Shaping a nanobody for an SRPBCC domain-containing protein

How can a binder cover a surface that is oily in one place and charged in the next? This site, on an SRPBCC domain-containing protein from Microbacterium, sets a cluster of aromatic side chains between a helix and an acidic loop. Burying rings keeps them out of water, but burying polar groups is costly unless they find new partners.

Target sequence: MGELALHVVVAAHRDELWQDFVDMSLFAQWWWPFADTTYVADVREGGTYRFASESAGIGVHGSYLSVIDTHRLDFSWQWEDDDPVVPRPAPSTVRIAFTDADDATTSVEIVHEAASDELESLRQGWEHCLQRLVARYV

Starting nanobody: EVQLVESGGGLVQAGGSLRLSCVASGITDGLNAMAWYRQPPGNERDWVATIIYFGSRYADSVKGRFTVSRDNAKNTLYLQMNSLEPEDTATYYCWDFEREIWGQGTLVTVSS

Folding the sequences together gives this model.
Amino acid sequence: MGELALHVVVAAHRDELWQDFVDMSLFAQWWWPFADTTYVADVREGGTYRFASESAGIGVHGSYLSVIDTHRLDFSWQWEDDDPVVPRPAPSTVRIAFTDADDATTSVEIVHEAASDELESLRQGWEHCLQRLVARYV
Amino acid sequence: EVQLVESGGGLVQAGGSLRLSCVASGITDGLNAMAWYRQPPGNERDWVATIIYFGSRYADSVKGRFTVSRDNAKNTLYLQMNSLEPEDTATYYCWDFEREIWGQGTLVTVSS
């Protein structure tokens, strides 16, 4: 087991940026580029979520472990793909912290705990999703 | 603008190996949503493998023999092809899901 850590600074106030993570109509605009993706989430401690694209044959689901309004979003992570023969990766854990950086910006820290052989793929996936988030705010 | 160029194709004996490369130019954010397709002579393009966001998948016909990977420092997508069979003869193309562009292809010929 290991962990990856990522940090981005987004040109948005923390309350505004929070909505990009918890309001699915906003989240759907940056997460990944597959327009047929279904987004379902009950963003509260103990709630569940699932984001899945049939066209890409991928998805992710889990449960929210901690939701601290505008500050903290922790959730479990179970990757999905359409290959029924390959065993699914073990469930993993994501922790996201939102803090004020300067006047109009927010620091986002993401820690993903997972099996060590998954960390590089997860890092690359997170980097792509987060670049799309950052690009929303210029 | 973004362009994809495949290389590494050629003639190989059955049972042999080849590694294909797909080099991207004009990108700033890496190659995380990519696929390999192949077009056998006289046939349609068939999906081979996908490396997309947080994972990878393979067509049943290549599973266990082919491996897709990438090197973001070089903006390069790879396809390692082992235990090649004559049925693997095709022009191989890379595809970028986010930018919706194809490469121009590299020919692989596997002789018996």

Every structure and binding effect here comes from computation, not measurement. Numbering runs sequentially along each chain, without an antibody scheme. Replacements are always in the binder, and each mutant is made from, and compared with, the best design so far.

At the start, the binder's CDR2 loop supplies most of the interface. Its Phe54 sits among target Trp31, Trp77, Trp79, Leu122, Gly125, Trp126 and Cys129, with binder Ile52 and Tyr53 packed nearby.

How do Leu31 to Thr, Asn32 to Gln and Arg57 to Lys rate together? Prediction: neutral, most likely. In CDR1, position 31 makes no lasting contact either way, while Gln32 loses the hydrogen bond from Asn32 to target His128. In CDR2, Lys57 trades a hydrogen bond to the target's Ala56 backbone for salt bridges with its Asp81 and Asp83. Gains and losses may cancel, and the starting design stays.

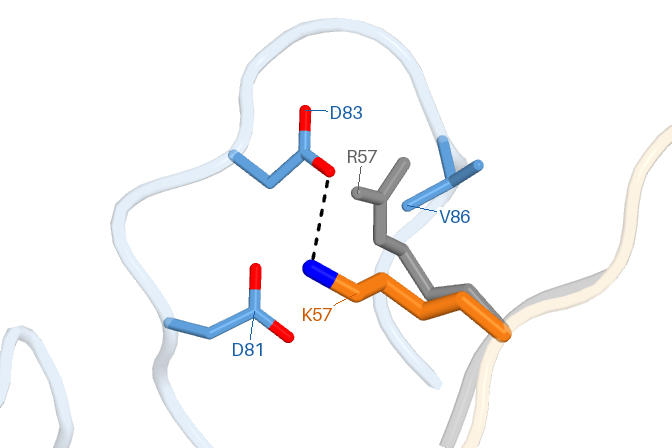
Arg57 to Lys near target Asp81, Asp83 and Val86, with the old binder laid onto the new pose, the old side chain gray, the new one orange and target residues blue. Here and below, any dashes link polar atoms that lie close in one sampled model; the text follows the consensus of the predictions, so the two can differ.

Are Asp29 to Lys, Leu31 to Phe and Phe54 to Leu expected to increase affinity? Prediction: no, a decrease is expected. No reliable binding arrangement emerges. The two CDR1 positions had little contact to lose, so removing the ring of Phe54 from the target's tryptophans is the likeliest cause, though it is not isolated.

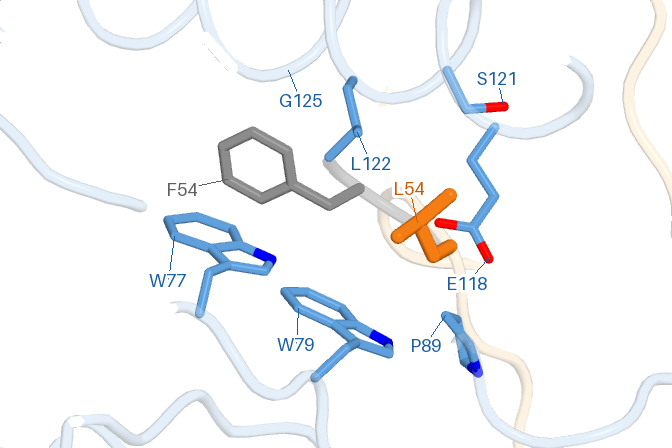
Phe54 to Leu, shown with target Trp77, Trp79, Leu122 and Gly125.

If we introduce Ser56 to Thr, should the binder improve? Prediction: no, expect no meaningful change. This CDR2 serine only grazes target Asp81. Threonine adds a methyl group and a glancing contact with target Ser121, apparently too little to matter, and is not kept.

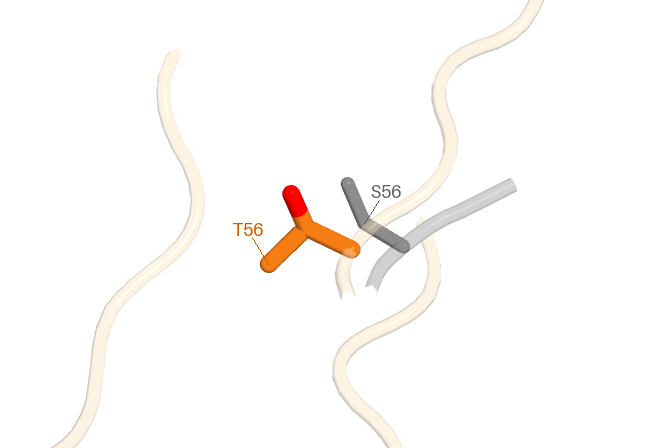
Ser56 to Thr, with no target residue close enough to be drawn.

Does Phe97 to Trp help or hurt? Prediction: neither. In this pose, neither ring at this CDR3 position settles against the target, so the extra aromatic surface presumably goes unused. Phe97 stays.

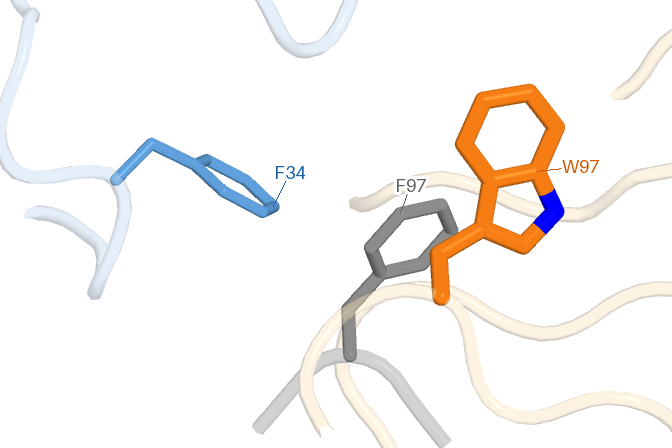
Phe97 to Trp, shown with target Phe34.

Would Arg57 to Gly strengthen the binder's grip? Prediction: yes, by a large margin. Arginine hydrogen-bonded to the target's Ala56 backbone and lay against its Asp81, whereas glycine just brushes target Gly57 and Ile58. But the whole binder shifts. Its Ala33 now meets target Phe34, and its framework Trp47 meets target Ala56 and Gly57, while its Tyr53 leaves target Trp32, Pro33 and Phe34.

A long side chain here, arginine or lysine, probably holds the binder away from this better seating. The glycine mutant becomes the best design so far.

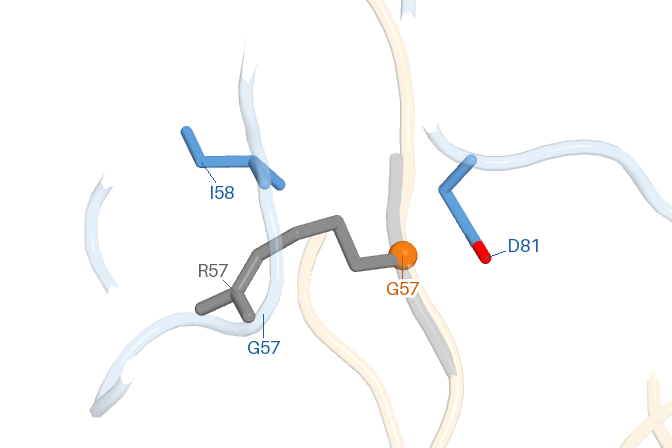
Arg57 to Gly near target Gly57, Ile58 and Asp81, with the old binder laid onto the new pose.

How does Thr50 to Met rate as a modification? Prediction: very harmful, most likely. In the new pose, Thr50 of CDR2 hydrogen-bonds to the target's Ala56 backbone and nestles against its Ala56 and Ile58. Methionine is longer, has no hydroxyl and finds no stable partner. The binder moves, undoing the contacts of its Ala33 and Trp47, which suggests that threonine anchors the pose.

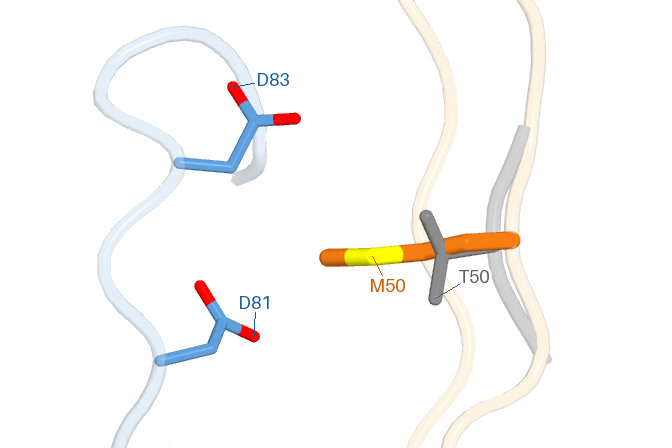
Thr50 to Met near target Asp81 and Asp83, with the old binder laid onto the new pose.

Is Ser56 to Thr expected to increase affinity now that the binder has Gly57? Prediction: no, no change is expected. Both residues hydrogen-bond to target Trp79 through their backbone, which plausibly makes the side chain unimportant. Serine stays.

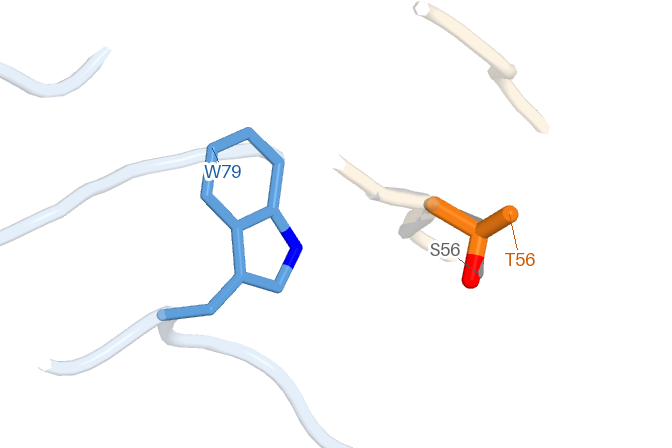
Ser56 to Thr beside target Trp79.

If we introduce Thr50 to Pro, Phe54 to Tyr and Glu98 to Gln, should the binder improve? Prediction: no, expect a steep decline. The mutant has no trustworthy pose. Proline removes the hydroxyl at 50, tyrosine brings one to the ring that sat in the target's aromatic pocket, and glutamine uncharges a CDR3 residue that hydrogen-bonded to target His128. Any of these could contribute.

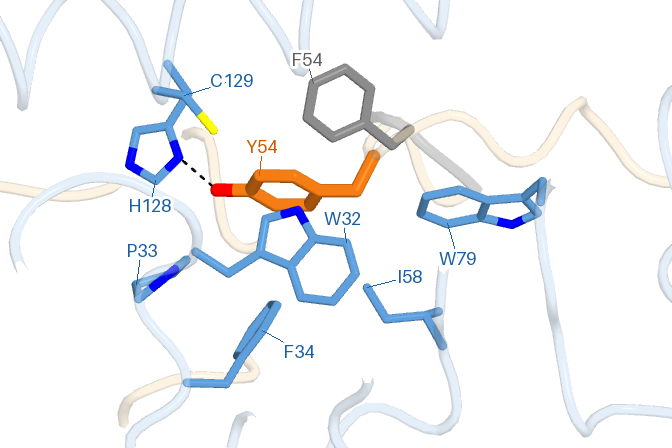
Phe54 to Tyr, shown with target Trp32, Phe34, Trp79 and His128.

Do Phe54 to Trp, Gly57 to Thr and Tyr58 to Gln help or hurt? Prediction: they hurt badly. The model cannot place this binder with confidence. Tyr58 of CDR2 only skimmed target Gly57, so the larger ring at 54 and the return of a side chain at 57 are the more natural suspects.

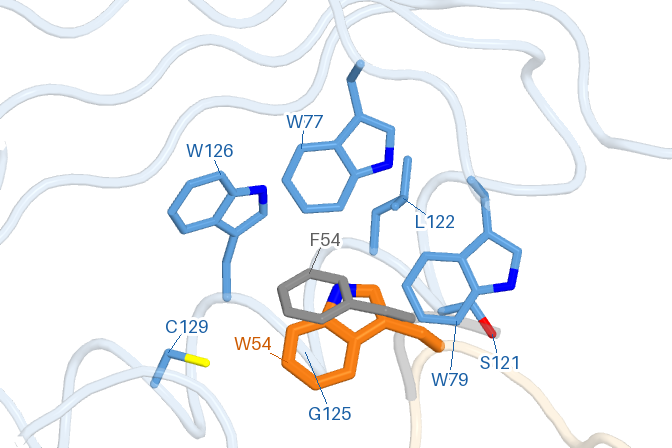
Phe54 to Trp, shown with target Trp77, Trp79, Trp126 and Cys129.

Would Ile52 to Leu, Phe54 to Tyr and Gly55 to His strengthen the grip? Prediction: no, they weaken it. Ile52 touched target Trp32, Phe34, Ile58 and Trp79, but leucine keeps only Phe34. Tyr54 lies outside the pocket, against target Glu120 and Ser121, perhaps because its hydroxyl is costly to bury. His55 forms hydrogen bonds to target Asp81 and Ser121, but these seem not to repay the lost nonpolar packing.

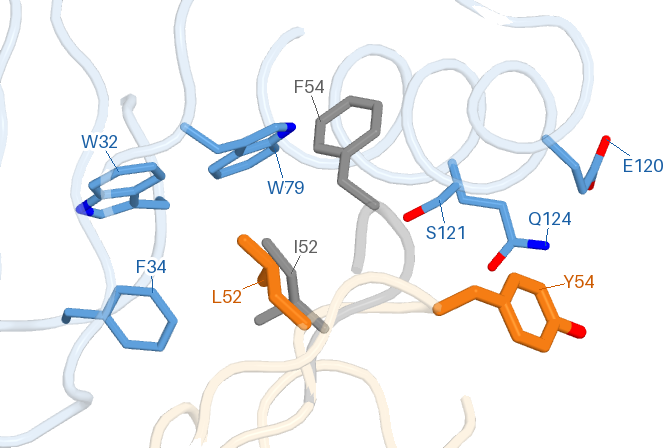
Phe54 to Tyr and Ile52 to Leu near target Phe34, Trp79, Glu120 and Ser121, with the old binder laid onto the new pose.

How does Thr50 to Asp rate? Prediction: very harmful, most likely. Aspartate loses threonine's hold on target Ala56 and Ile58, the pose shifts, and binder Trp47 comes away too. Its carboxylate cannot ordinarily donate a hydrogen bond and is expensive to bury. Together with methionine, this suggests that the position needs both compact shape and a hydroxyl.

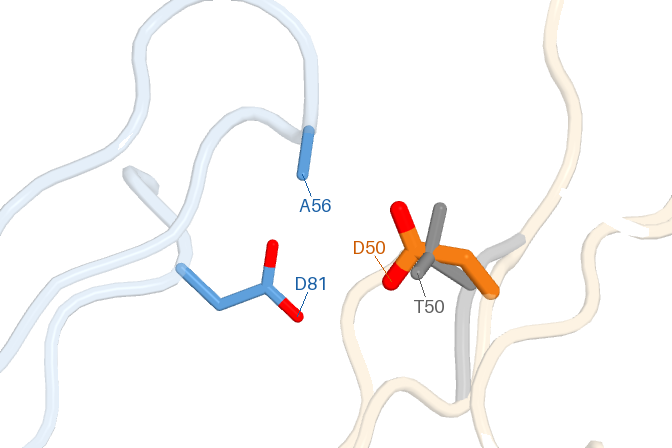
Thr50 to Asp near target Ala56 and Asp81, with the old binder laid onto the new pose.

Are Asn32 to Phe, Ser56 to Thr and Phe97 to Trp expected to increase affinity? Prediction: yes, an increase is expected. Phe32 gives up asparagine's hydrogen bond to target His128 but spreads across target Trp32, Pro33, His128 and Cys129. Phe97 has reached target Phe34 in this pose, and Trp97 extends that contact to target Ser55 and Ala56. Thr56 keeps the same backbone bond and was neutral alone.

The rings probably supply the gain, though their shares are unknown. All three replacements are carried forward as the best design so far.

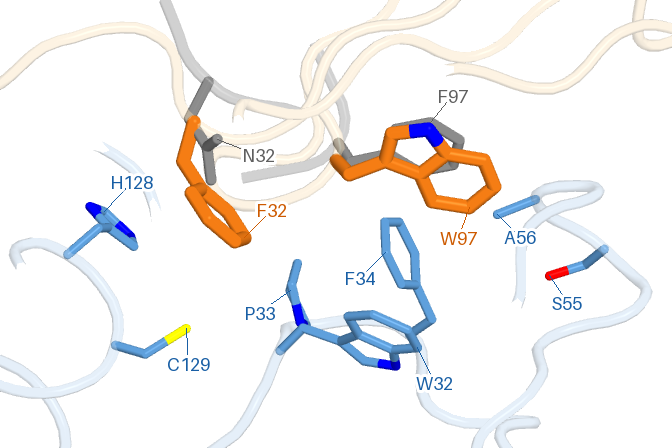
Asn32 to Phe and Phe97 to Trp, shown with target Trp32, Pro33, Phe34, Ala56 and His128.

If we introduce Thr56 to Ser, Gly57 to Lys and Glu100 to Lys, should the binder improve? Prediction: no, expect a large decline. Position 56 keeps its bond, and position 100 stays clear of the target. Lys57 gains a salt bridge to target Asp82, but binder Asp60 ends up near that same negative charge, and framework Lys63 and Gly64 lose target Asp83. Bulk at 57 again appears to cost more than its contacts return.

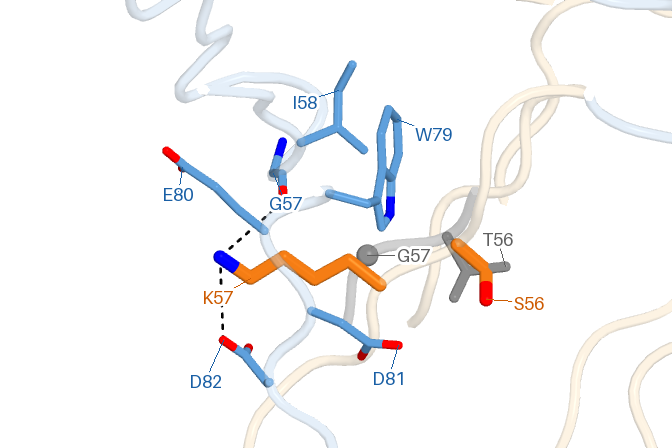
Gly57 to Lys and Thr56 to Ser, shown with target Gly57, Trp79 and Asp82.

Does Gly55 to Pro help or hurt? Prediction: it hurts badly. Proline presses on target Trp79, which glycine hardly reached, but binder Phe54 loses target Trp31 and Trp77, and binder Ile52 loses target Ile58. Proline restricts the backbone, so it probably distorts the turn that positions these side chains.

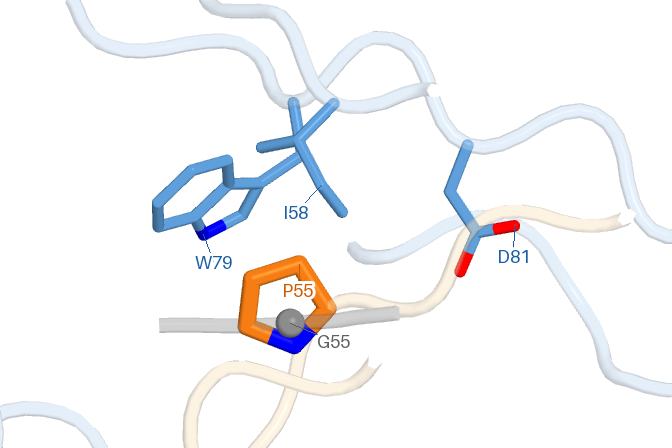
Gly55 to Pro, shown with target Ile58, Trp79 and Asp81.

Would Trp97 to Leu strengthen the grip? Prediction: no, it weakens it. Leucine still touches target Phe34 but falls short of target Ser55 and Ala56, and neighboring binder Glu98 stops packing against target His128. A broad ring, idle in the starting pose, appears useful once it lies against the target.

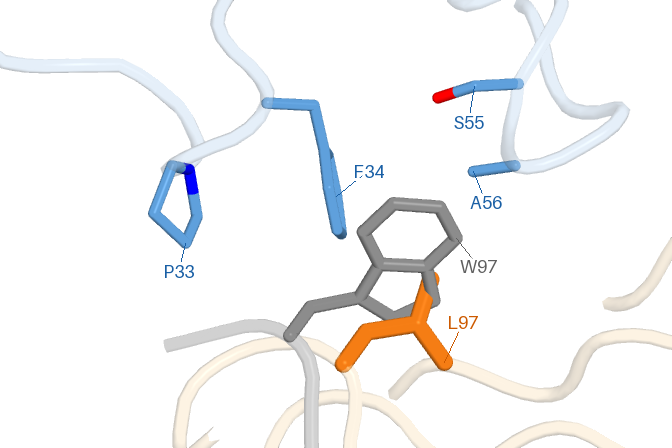
Trp97 to Leu, shown with target Pro33, Phe34, Ser55 and Ala56.

How does Tyr53 to Gln rate? Prediction: neutral, most likely. Glutamine rests on Gln124 and Gly125 of the target helix, as tyrosine did, while small gains and losses occur elsewhere. An aromatic ring seems optional here, and Tyr53 stays.

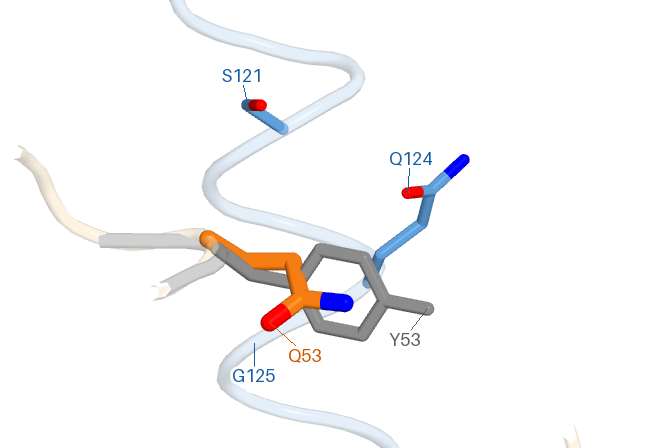
Tyr53 to Gln beside target Ser121, Gln124 and Gly125.

Are Phe32 to Ser, Ala33 to Ser and Gly57 to Tyr expected to increase affinity? Prediction: no, a large decrease is expected. No dependable pose is found. The serines make CDR1 more polar where it covered target Trp32, Pro33 and Phe34, and tyrosine puts bulk back at 57. Their effects cannot be separated.

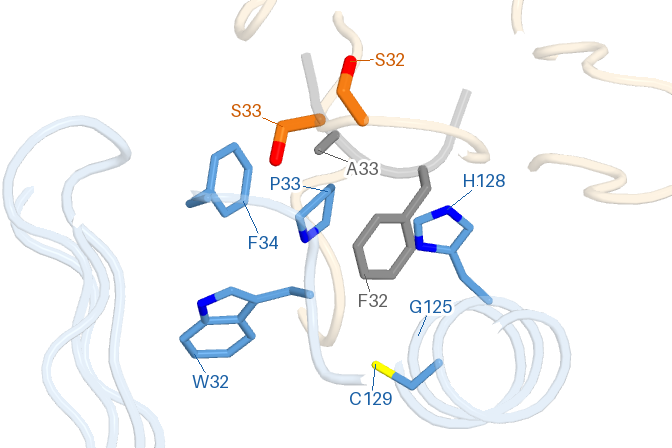
Phe32 to Ser and Ala33 to Ser, shown with target Trp32, Pro33, Phe34 and His128.

If we introduce Phe54 to Trp, Gly55 to Glu and Trp97 to Asn, should the binder improve? Prediction: no, expect a sharp decline. Trp54 does occupy the pocket, even adding a hydrogen bond to the target's Leu122 backbone. However, Glu55 brings negative charge near target Asp81, Asn97 loses target Ser55 and Ala56 while bonding to the target's Pro33 backbone, and binder Thr56 loses its bond to target Trp79. The ring at 54 may therefore not be the cause.

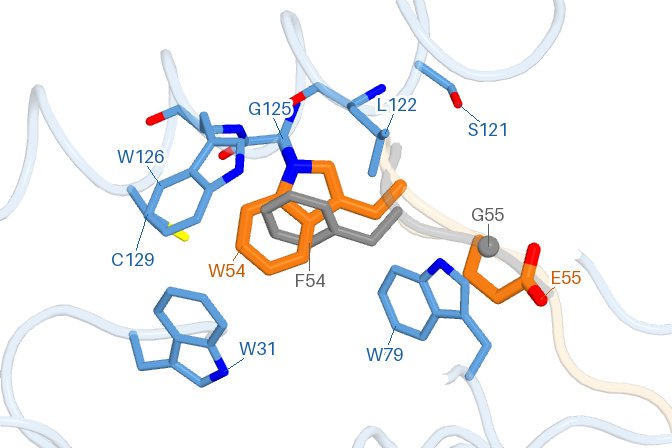
Phe54 to Trp and Gly55 to Glu, shown with target Trp31, Trp79, Leu122 and Trp126.

The best design overall carries Asn32 to Phe, Ser56 to Thr, Arg57 to Gly and Phe97 to Trp. It is predicted to bind far better than the start, with a confidently modelled interface.

Final sequence: EVQLVESGGGLVQAGGSLRLSCVASGITDGLFAMAWYRQPPGNERDWVATIIYFGTGYADSVKGRFTVSRDNAKNTLYLQMNSLEPEDTATYYCWDWEREIWGQGTLVTVSS

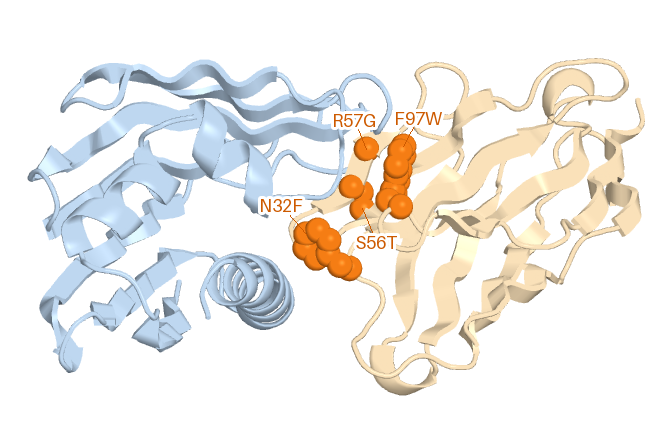
The final complex, with the target pale blue, the binder pale orange and the side chains that differ from the start as orange spheres.

What does this target want? The predictions favor nonpolar cover for its aromatic surface: binder Phe54 in the tryptophan-lined pocket, Ile52 beside it, and broad rings at 32 and 97, with Ala33, over the target loop from Trp32 to Phe34. Every mutant that replaces Phe54 fares worse, although none changes it alone. Close seating appears to need glycine at binder position 57, a flexible glycine at 55 and the compact hydroxyl-bearing Thr50, with Trp47 resting on the target alongside.

At the edges of the model, binder Glu98 pairs with target His128 and Arg132, and binder Lys63 with target Asp82. Binder position 53 accepts tyrosine or glutamine, and 56 serine or threonine. The predictions argue against bulk at 57 even when it offers a salt bridge, proline at 55, long or acidic side chains at 50, a smaller side chain at 97 and, more tentatively, negative charge facing the target's acidic loop.